Engineer: The target is sperm-associated antigen 7, with this sequence: GSSGSSGQKVEFRKRMEKEVSDFIQDSGQIKKKFQPMNKIERSILHDVVEVAGLTSFSFGEDDDCRYVMIFKKEFAPSDEELDSYRRGSGPSSG

The starting binder is a nanobody: QVQLQESGGGLVQAGGSLRLSCAASERTFSILTLGWFRQAPGREREFLAQISAFGGRTYYAESVKDRTTISRDNAKNTVYLEMNNLNADDTGIYFCAAKEGPFIRPRDEDAYWGQGTQVTVSS

Predicted complex (target, then binder):
């Protein structure tokens, strides 16, 4: 693509694989929010998470604020919880 | 915004095959997760198949996995569904969907949806 060379995508993927591996190993963590990132970066992160057997979703309306959350499979969010993230109210709404 | 258009629906004989296409109007088609769903009259939309953005990984509903194939052609911005050995229970409106992220839910507000194409299986 026009943004990011294949080498930059490979390096970003390696970083995300490391972060996801650390998340898996930390038994005290059930979900993780990543900093906002562009659509290419988010797609790579989603792919890494999918390969790892975990669950992920993107939130935020603007590309500048759009971020990924990842979840251990047994703690995947409900539709109601997802709706609260979309509206910015968090998991305590309801 | 991503616009999706299904084609290839219509009347099919029982025991026959279904070949659907869905063309997208999006330059970044290659980074989207793509899926196919269907909805029979009076029923909720049901997942059929999904293909990932990377690696060509595919997922199928258990009920159709033995007779269904999803594929994508990024050069043509098109996702395909093939389903064999059709029966009356396969009658319904078939929808394609595209999403940022690996899992498309039947009522997914984060996904882009086509208008659907009718498939009717006659005996």
């Amino acid at each position: 693509g026009s943004s990011g060379s294949s080498g930059q995508k490979v390096e970003f993927r390696k970083r995300m694989e490391k972060e996801v591996s650390d998340f898996i190993q930390d038994s005290g963590q059930i979900k993780k929010k990543f900093q906002p990132m562009n659509k290419i970066e988010r797609s790579i992160l989603h792919d890494v998470v999918e390969v790892a057997g975990l669950t992920s979703f993107s939130f935020g309306e603007d590309d500048d604020c759009r971020y990924v959350m990842i979840f251990k499979k047994e703690f995947a969010p409900s539709d109601e919880e997802l709706d609260s993230y979309r509206r910015g109210s968090g998991p305590s709404s309801g | 915004q991503v616009q999706l258009q299904e084609s290839g629906g219509g009347l099919v004989q029982a025991g026959g095959s279904l070949r659907l296409s869905c063309a997208a109007s999006e330059r970044t088609f290659s980074i989207l997760t793509l899926g196919w769903f269907r909805q029979a009259p009076g029923r909720e939309r049901e997942f059929l198949a999904q293909i990932s953005a990377f690696g060509g990984r595919t997922y199928y509903a258990e009920s159709v996995k033995d007779r269904t194939t999803i594929s994508r052609d990024n050069a043509k911005n098109t996702v395909y569904l093939e389903m064999n050995n059709l029966n009356a229970d396969d009658t319904g409106i078939y929808f394609c969907a595209a999403k940022e992220g690996p899992f498309i839910r039947p009522r997914d507000e984060d996904a882009y949806w086509g208008q659907g194409t009718q498939v009717t299986v006659s005996s």

Where does it sit?

Analyst: Mainly along the target helix running through K39, S43, H46, D47 and E50, with the CDR3 loop reaching further to target S58, R66, D79 and R86. Numbering is sequential along each chain, not by an antibody scheme. All structures and binding outcomes here are computed, not measured.

Engineer: The first round is F54S in CDR2, where the phenylalanine rests against target S43, I44 and D47. Would this variant be preferred over the starting design?

Analyst: No, the start is predicted to bind far better. The variant has no reliable placement on the target. Serine is probably too small and polar to cover the helix as the ring does.

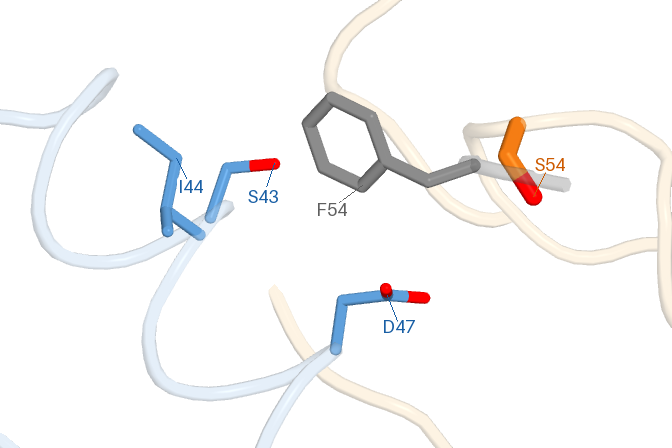
F54S beside target S43, I44 and D47, with the old side chain gray, the new one orange and target residues blue. In every panel, a dashed line is a polar contact in that particular model; the discussion ignores those that don't recur across predictions.

Engineer: Next come G101D, R105K, D108F and E109Q in CDR3. G101 grazes target H46, R105 forms a salt bridge with target D79, D108 brushes target R86, and E109 lies near the like-charged target D83. Is the binder stickier?

Analyst: No, it is predicted to be less sticky. D101 meets target H46 and F57 and Q109 grazes R86, but K105 and F108 make no lasting contact, and binder P102 leaves H46. Losing the D79 bridge may matter, though the edits can't be separated.

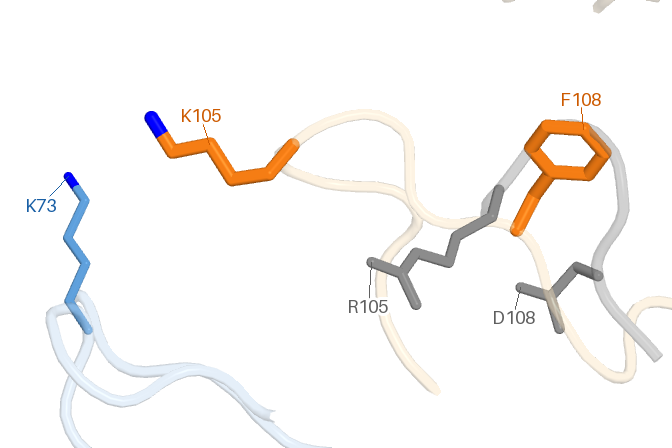
R105K and D108F with target K73, the old binder overlaid on the new pose.

Engineer: R57 in CDR2 pairs with target D47 and E50. Would R57W be worth keeping?

Analyst: No, predicted binding declines sharply, and the pose becomes uncertain. Tryptophan brings bulk but no positive charge, which likely suits this acidic patch poorly.

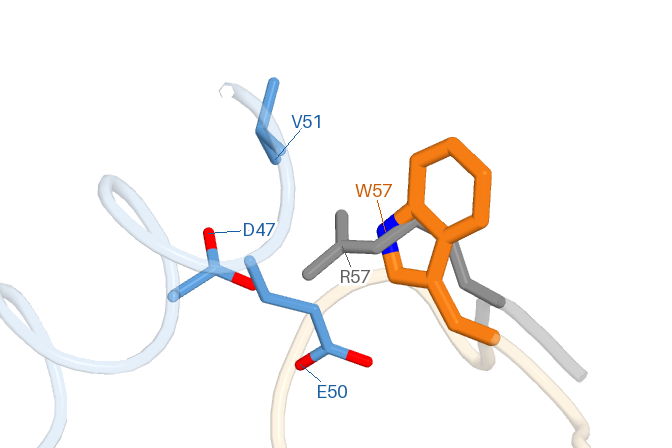
R57W beside target D47, E50 and V51.

Engineer: T33 in CDR1 has no stable target contact. Following T33R, how does the binder compare?

Analyst: It is predicted to bind better, and becomes the current lead. R33 forms a salt bridge with target E50, plausibly because its long, positive side chain reaches an acid that threonine cannot. Binder E26 also pairs with target K39, and I31 gains a backbone hydrogen bond with target S43. Binder P102 loses its contact with E50, and D110 its bridge to target R86.

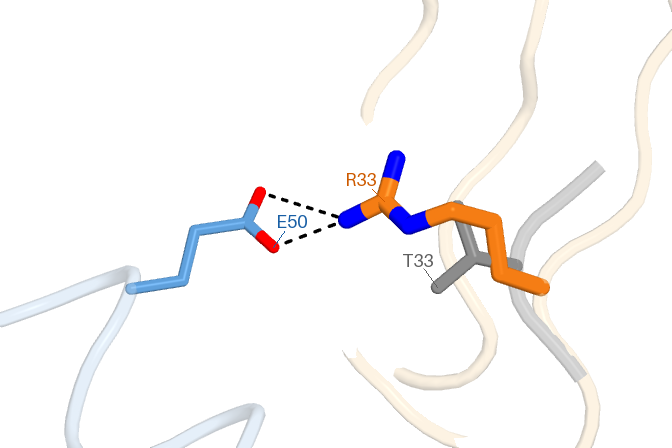
T33R beside target E50.

Engineer: In the current lead, P102 in CDR3 lies against target H46 and F57. How does P102L fare?

Analyst: Far worse in the prediction, with no dependable pose. Proline restricts the backbone and may hold this version of the loop in shape.

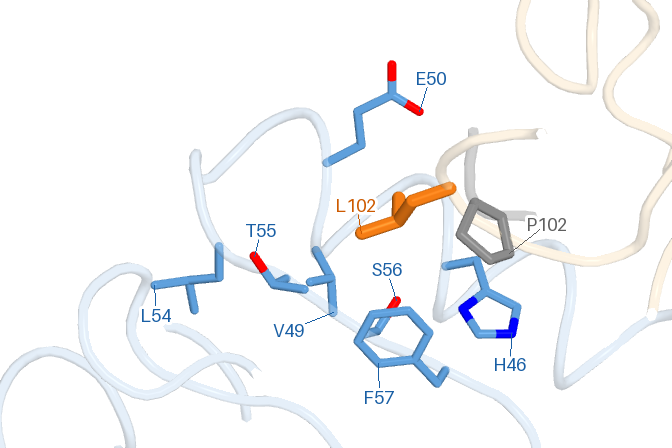
P102L among target residues including H46, E50 and F57.

Engineer: L32 in CDR1 makes no consistent contact. Is L32F harmful or helpful?

Analyst: Harmful, as modelled. F32 doesn't engage the target either. Binder Y59 settles against target E50, and R105 comes near the like-charged target R86. The effect may be indirect, and the contacts don't clearly explain it.

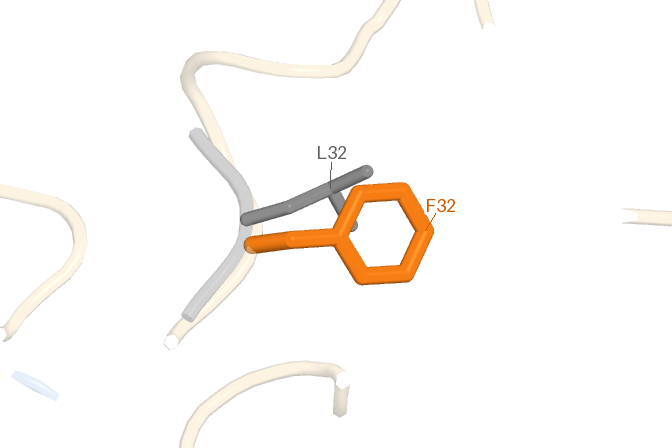
L32F, with no target residue near enough to be drawn.

Engineer: Now I31M, G101S, R105E and D110E. I31 touches target K39, I40 and S43, G101 grazes H46, R105 bridges to D79, and D110 bridges to R66 while leaning on R86. Would this variant be preferred?

Analyst: No, the current lead is predicted to bind far better. M31 keeps target I40 and the S43 backbone bond but covers less of the helix. S101 meets H46 while binder P102 leaves it, and E110 keeps only R66. E105 trades D79 for R86, as its reversed charge would suggest. No single edit can be blamed.

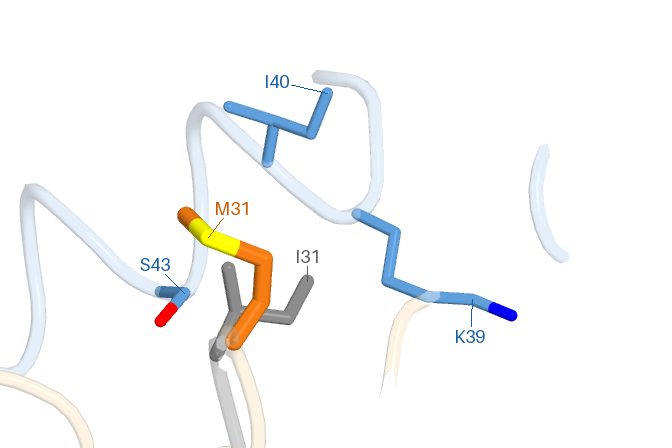
I31M beside target K39, I40 and S43.

Engineer: Does P102V, replacing the proline against target H46 and F57, make the binder stickier?

Analyst: No, less sticky by prediction. Valine only skims target H46 and S56, so it seems not to reproduce proline's fit.

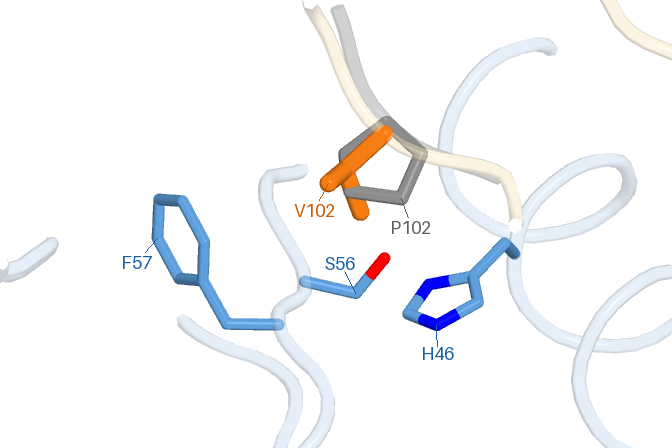
P102V beside target H46, S56 and F57.

Engineer: Would I31T be worth keeping, where isoleucine covers target K39, I40 and S43?

Analyst: No, predicted binding declines. T31 retains I40, S43 and the backbone bond but loses K39. Binder P102 slips off target H46, although D110 regains its R86 bridge. A smaller, more polar side chain probably buries less of the helix.

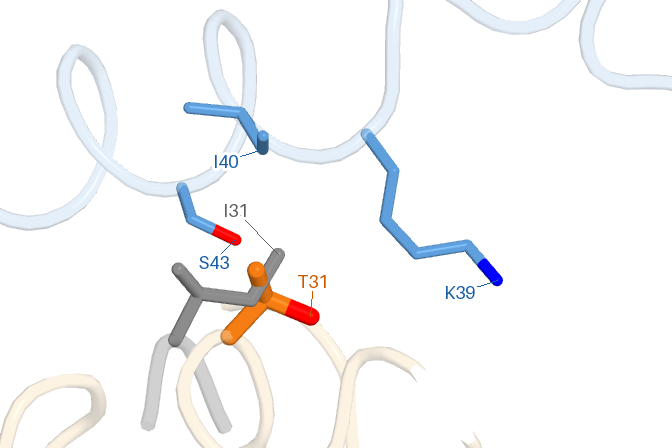
I31T beside target K39, I40 and S43.

Engineer: D110 pairs with target R66 and touches R86. How does the binder compare after D110Y?

Analyst: It is predicted to bind much worse, and can't be placed with confidence. A bulky, neutral ring likely makes a poor substitute for an acid between arginines.

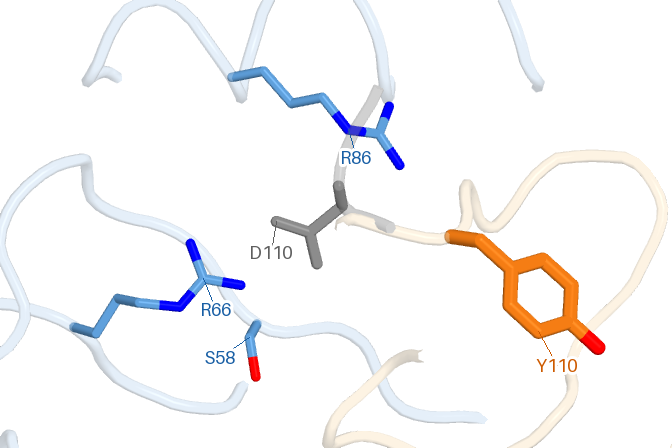
D110Y near target S58, R66 and R86, the variant overlaid on the earlier pose.

Engineer: Take Y59D, G101Q, D108Q and D110T. Y59 in CDR2 hydrogen-bonds to target E50, G101 grazes H46, D108 has no steady partner, and D110 meets R66 and R86. How does that fare?

Analyst: Worse, as computed. Q101 lies against target H46 and F57, but the other new residues hold no contact. The losses at E50 and R66 may outweigh that gain.

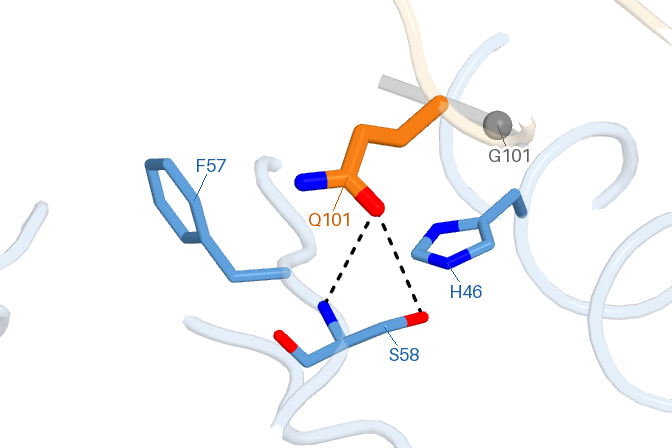
G101Q beside target H46, F57 and S58.

Engineer: E100 in CDR3 forms salt bridges with target R42 and R66 and a hydrogen bond with S58. Is E100Q harmful or helpful?

Analyst: It is predicted to be harmful. Q100 instead hydrogen-bonds to target S43 and the backbone of K39. Glutamine is about the same size, so the missing charge is the likely cause.

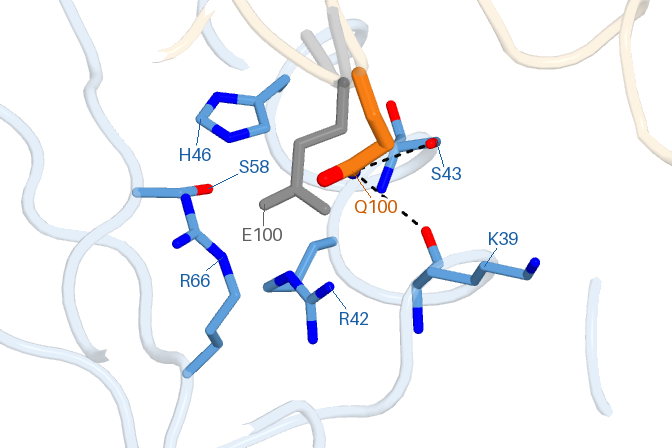
E100Q among target residues including K39, R42, S43, S58 and R66.

Engineer: Would Y59N be preferred, replacing the tyrosine bonded to target E50?

Analyst: No, the current lead binds better in the prediction. Asparagine, like aspartate earlier, makes no contact and is probably too short. Binder P102 also leaves target H46, and D110 switches its bridge from R66 to R86.

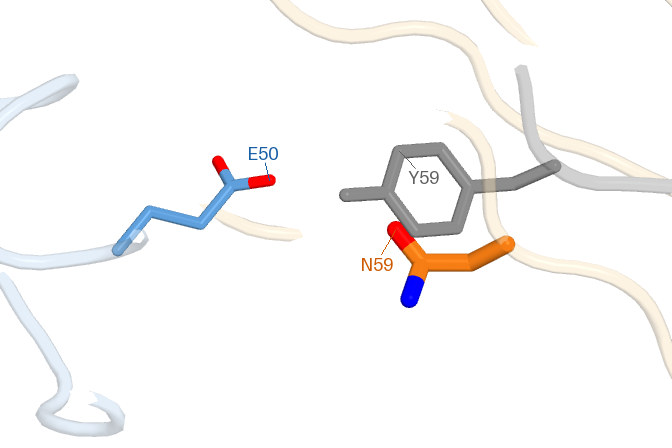
Y59N beside target E50.

Engineer: Consider F54M, R57I, E100Q and P102L. F54 covers target S43, I44 and D47, R57 pairs with D47 and E50, E100 with R42 and R66, and P102 touches H46 and F57. Stickier?

Analyst: No, far less sticky by prediction, with no trustworthy pose. E100Q and P102L each hurt alone, and R57I removes another interface charge, so the damage may be shared.

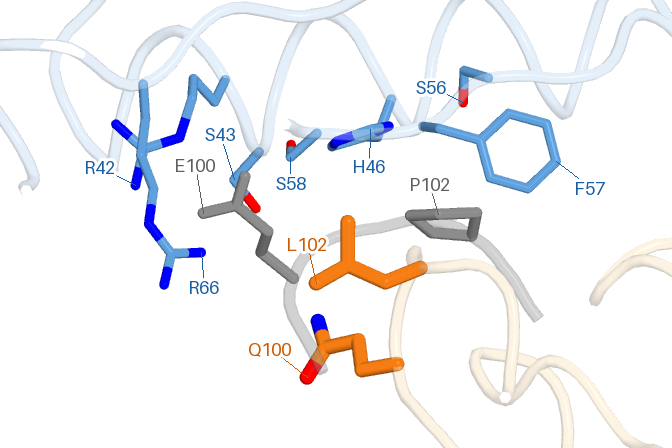
P102L and E100Q among target residues including R42, H46, F57 and R66.

Engineer: R105 bridges to target D79. Would R105S be worth keeping?

Analyst: No, modelled binding declines as serine loses touch with the target. Lysine also missed the bridge in its combination, so arginine's reach and broad charged tip may both matter.

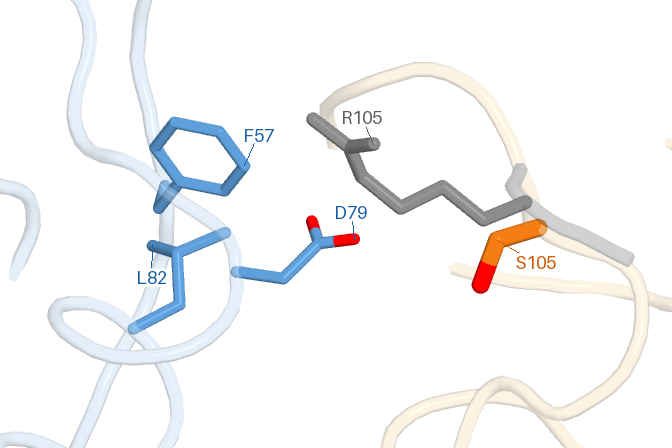
R105S near target F57, D79 and L82.

Engineer: Then R57Y, E100D, G101K and P102Q. R57 pairs with target D47 and E50, E100 with R42 and R66, G101 grazes H46, and P102 touches H46 and F57. How does the binder compare?

Analyst: It is predicted to bind far worse, and no convincing pose emerges. Removing R57's charge and shortening E100 could disrupt both charged patches, but neither edit is isolated.

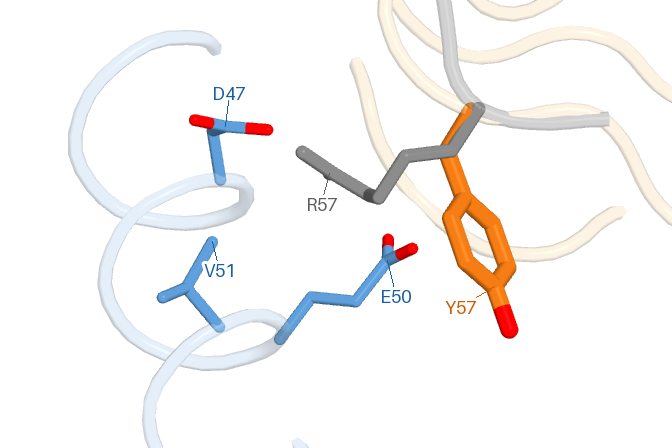
R57Y near target D47, E50 and V51, the variant overlaid on the earlier pose.

Engineer: Next are I31Y, L34P, P102L and I104L. I31 covers target K39, I40 and S43, P102 touches H46 and F57, and L34 and I104 have no regular contact. How does this variant fare?

Analyst: Better in the prediction, so all these edits enter the current lead. Y31 keeps target I40 and S43, including the backbone bond, and hydrogen-bonds to K9. L102 rests on target E50, while P34 and L104 stay uninvolved. Binder R33 adds hydrogen bonds to S43 and closer contact with E50, though the E26 bridge to target K39 and the Y59 bond to E50 disappear. P102L was damaging alone, so its effect apparently depends on the accompanying edits, and none can take sole credit.

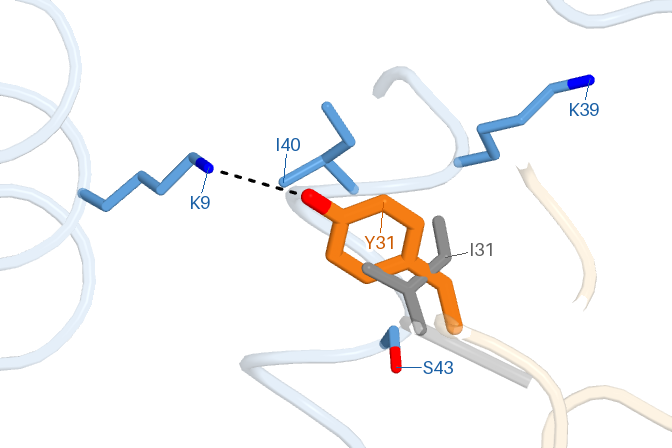
I31Y beside target K9, K39, I40 and S43.

Engineer: Now Y31S, R33H, L102W and R105V. Y31 meets target K9, I40 and S43, R33 meets S43, H46 and E50, L102 touches E50, and R105 bridges to D79. Harmful or helpful?

Analyst: Very harmful, as predicted, and the pose shifts. S31 loses target K9, H33 touches D47 but has no E50 bridge, and V105 loses D79. Binder R57 also lets go of E50. W102 spreads over target H46, D47 and E50, and other contacts appear, but these seemingly can't replace the lost charge pairs.

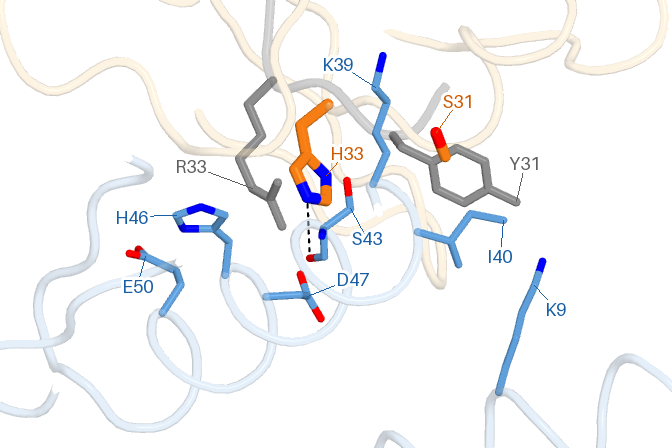
R33H and Y31S among target residues including K9, I40, S43, D47 and E50.

Engineer: K99 in CDR3 only brushes target F57. Would K99G be preferred?

Analyst: Yes, it is predicted to bind better and becomes the current lead. G99 makes no stable contact, but binder R105 now nestles against target D79 and L82, while E100 sits less snugly on R42. Removing the lysine may let the loop settle differently, though that is an inference.

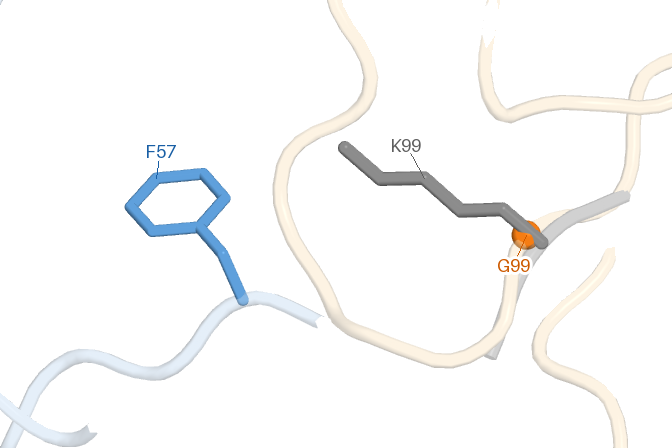
K99G near target F57.

Engineer: Which design is best overall?

Analyst: That one, carrying I31Y, T33R, L34P, K99G, P102L and I104L. It has a confidently modelled interface and is predicted to bind far better than the start: QVQLQESGGGLVQAGGSLRLSCAASERTFSYLRPGWFRQAPGREREFLAQISAFGGRTYYAESVKDRTTISRDNAKNTVYLEMNNLNADDTGIYFCAAGEGLFLRPRDEDAYWGQGTQVTVSS

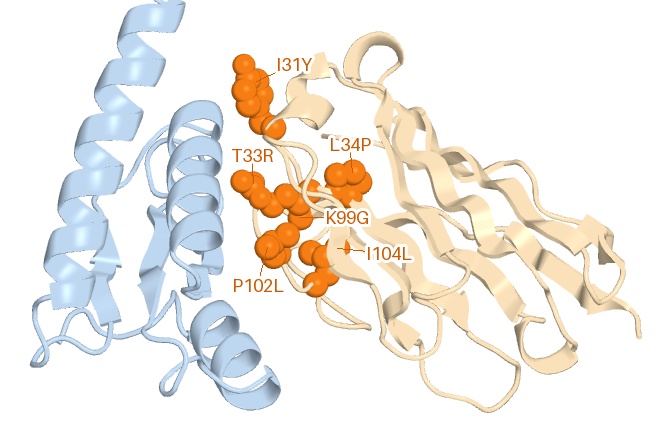
The final complex, with the target pale blue, the binder pale orange and side chains that differ from the start as orange spheres.

Engineer: So what does this target want from a binder?

Analyst: The predictions favor matched charges around a well-covered helix. Binder R33 and R57 serve the acidic patch at target D47 and E50, and R105 serves target D79. Binder E100 and D110 supply the acids for target R42, R66 and R86, joined in the final model by D108 at R86 and E109 at R87. Large side chains at binder 31 and 54, here tyrosine and phenylalanine, cover target I40, S43 and I44. Glycine is favored over lysine at binder 99, and leucine at 102 succeeds only alongside other edits.

The predictions argue against neutralizing the charged anchors, shrinking the residues that cover the helix, or accepting extra surface contact at the cost of salt bridges.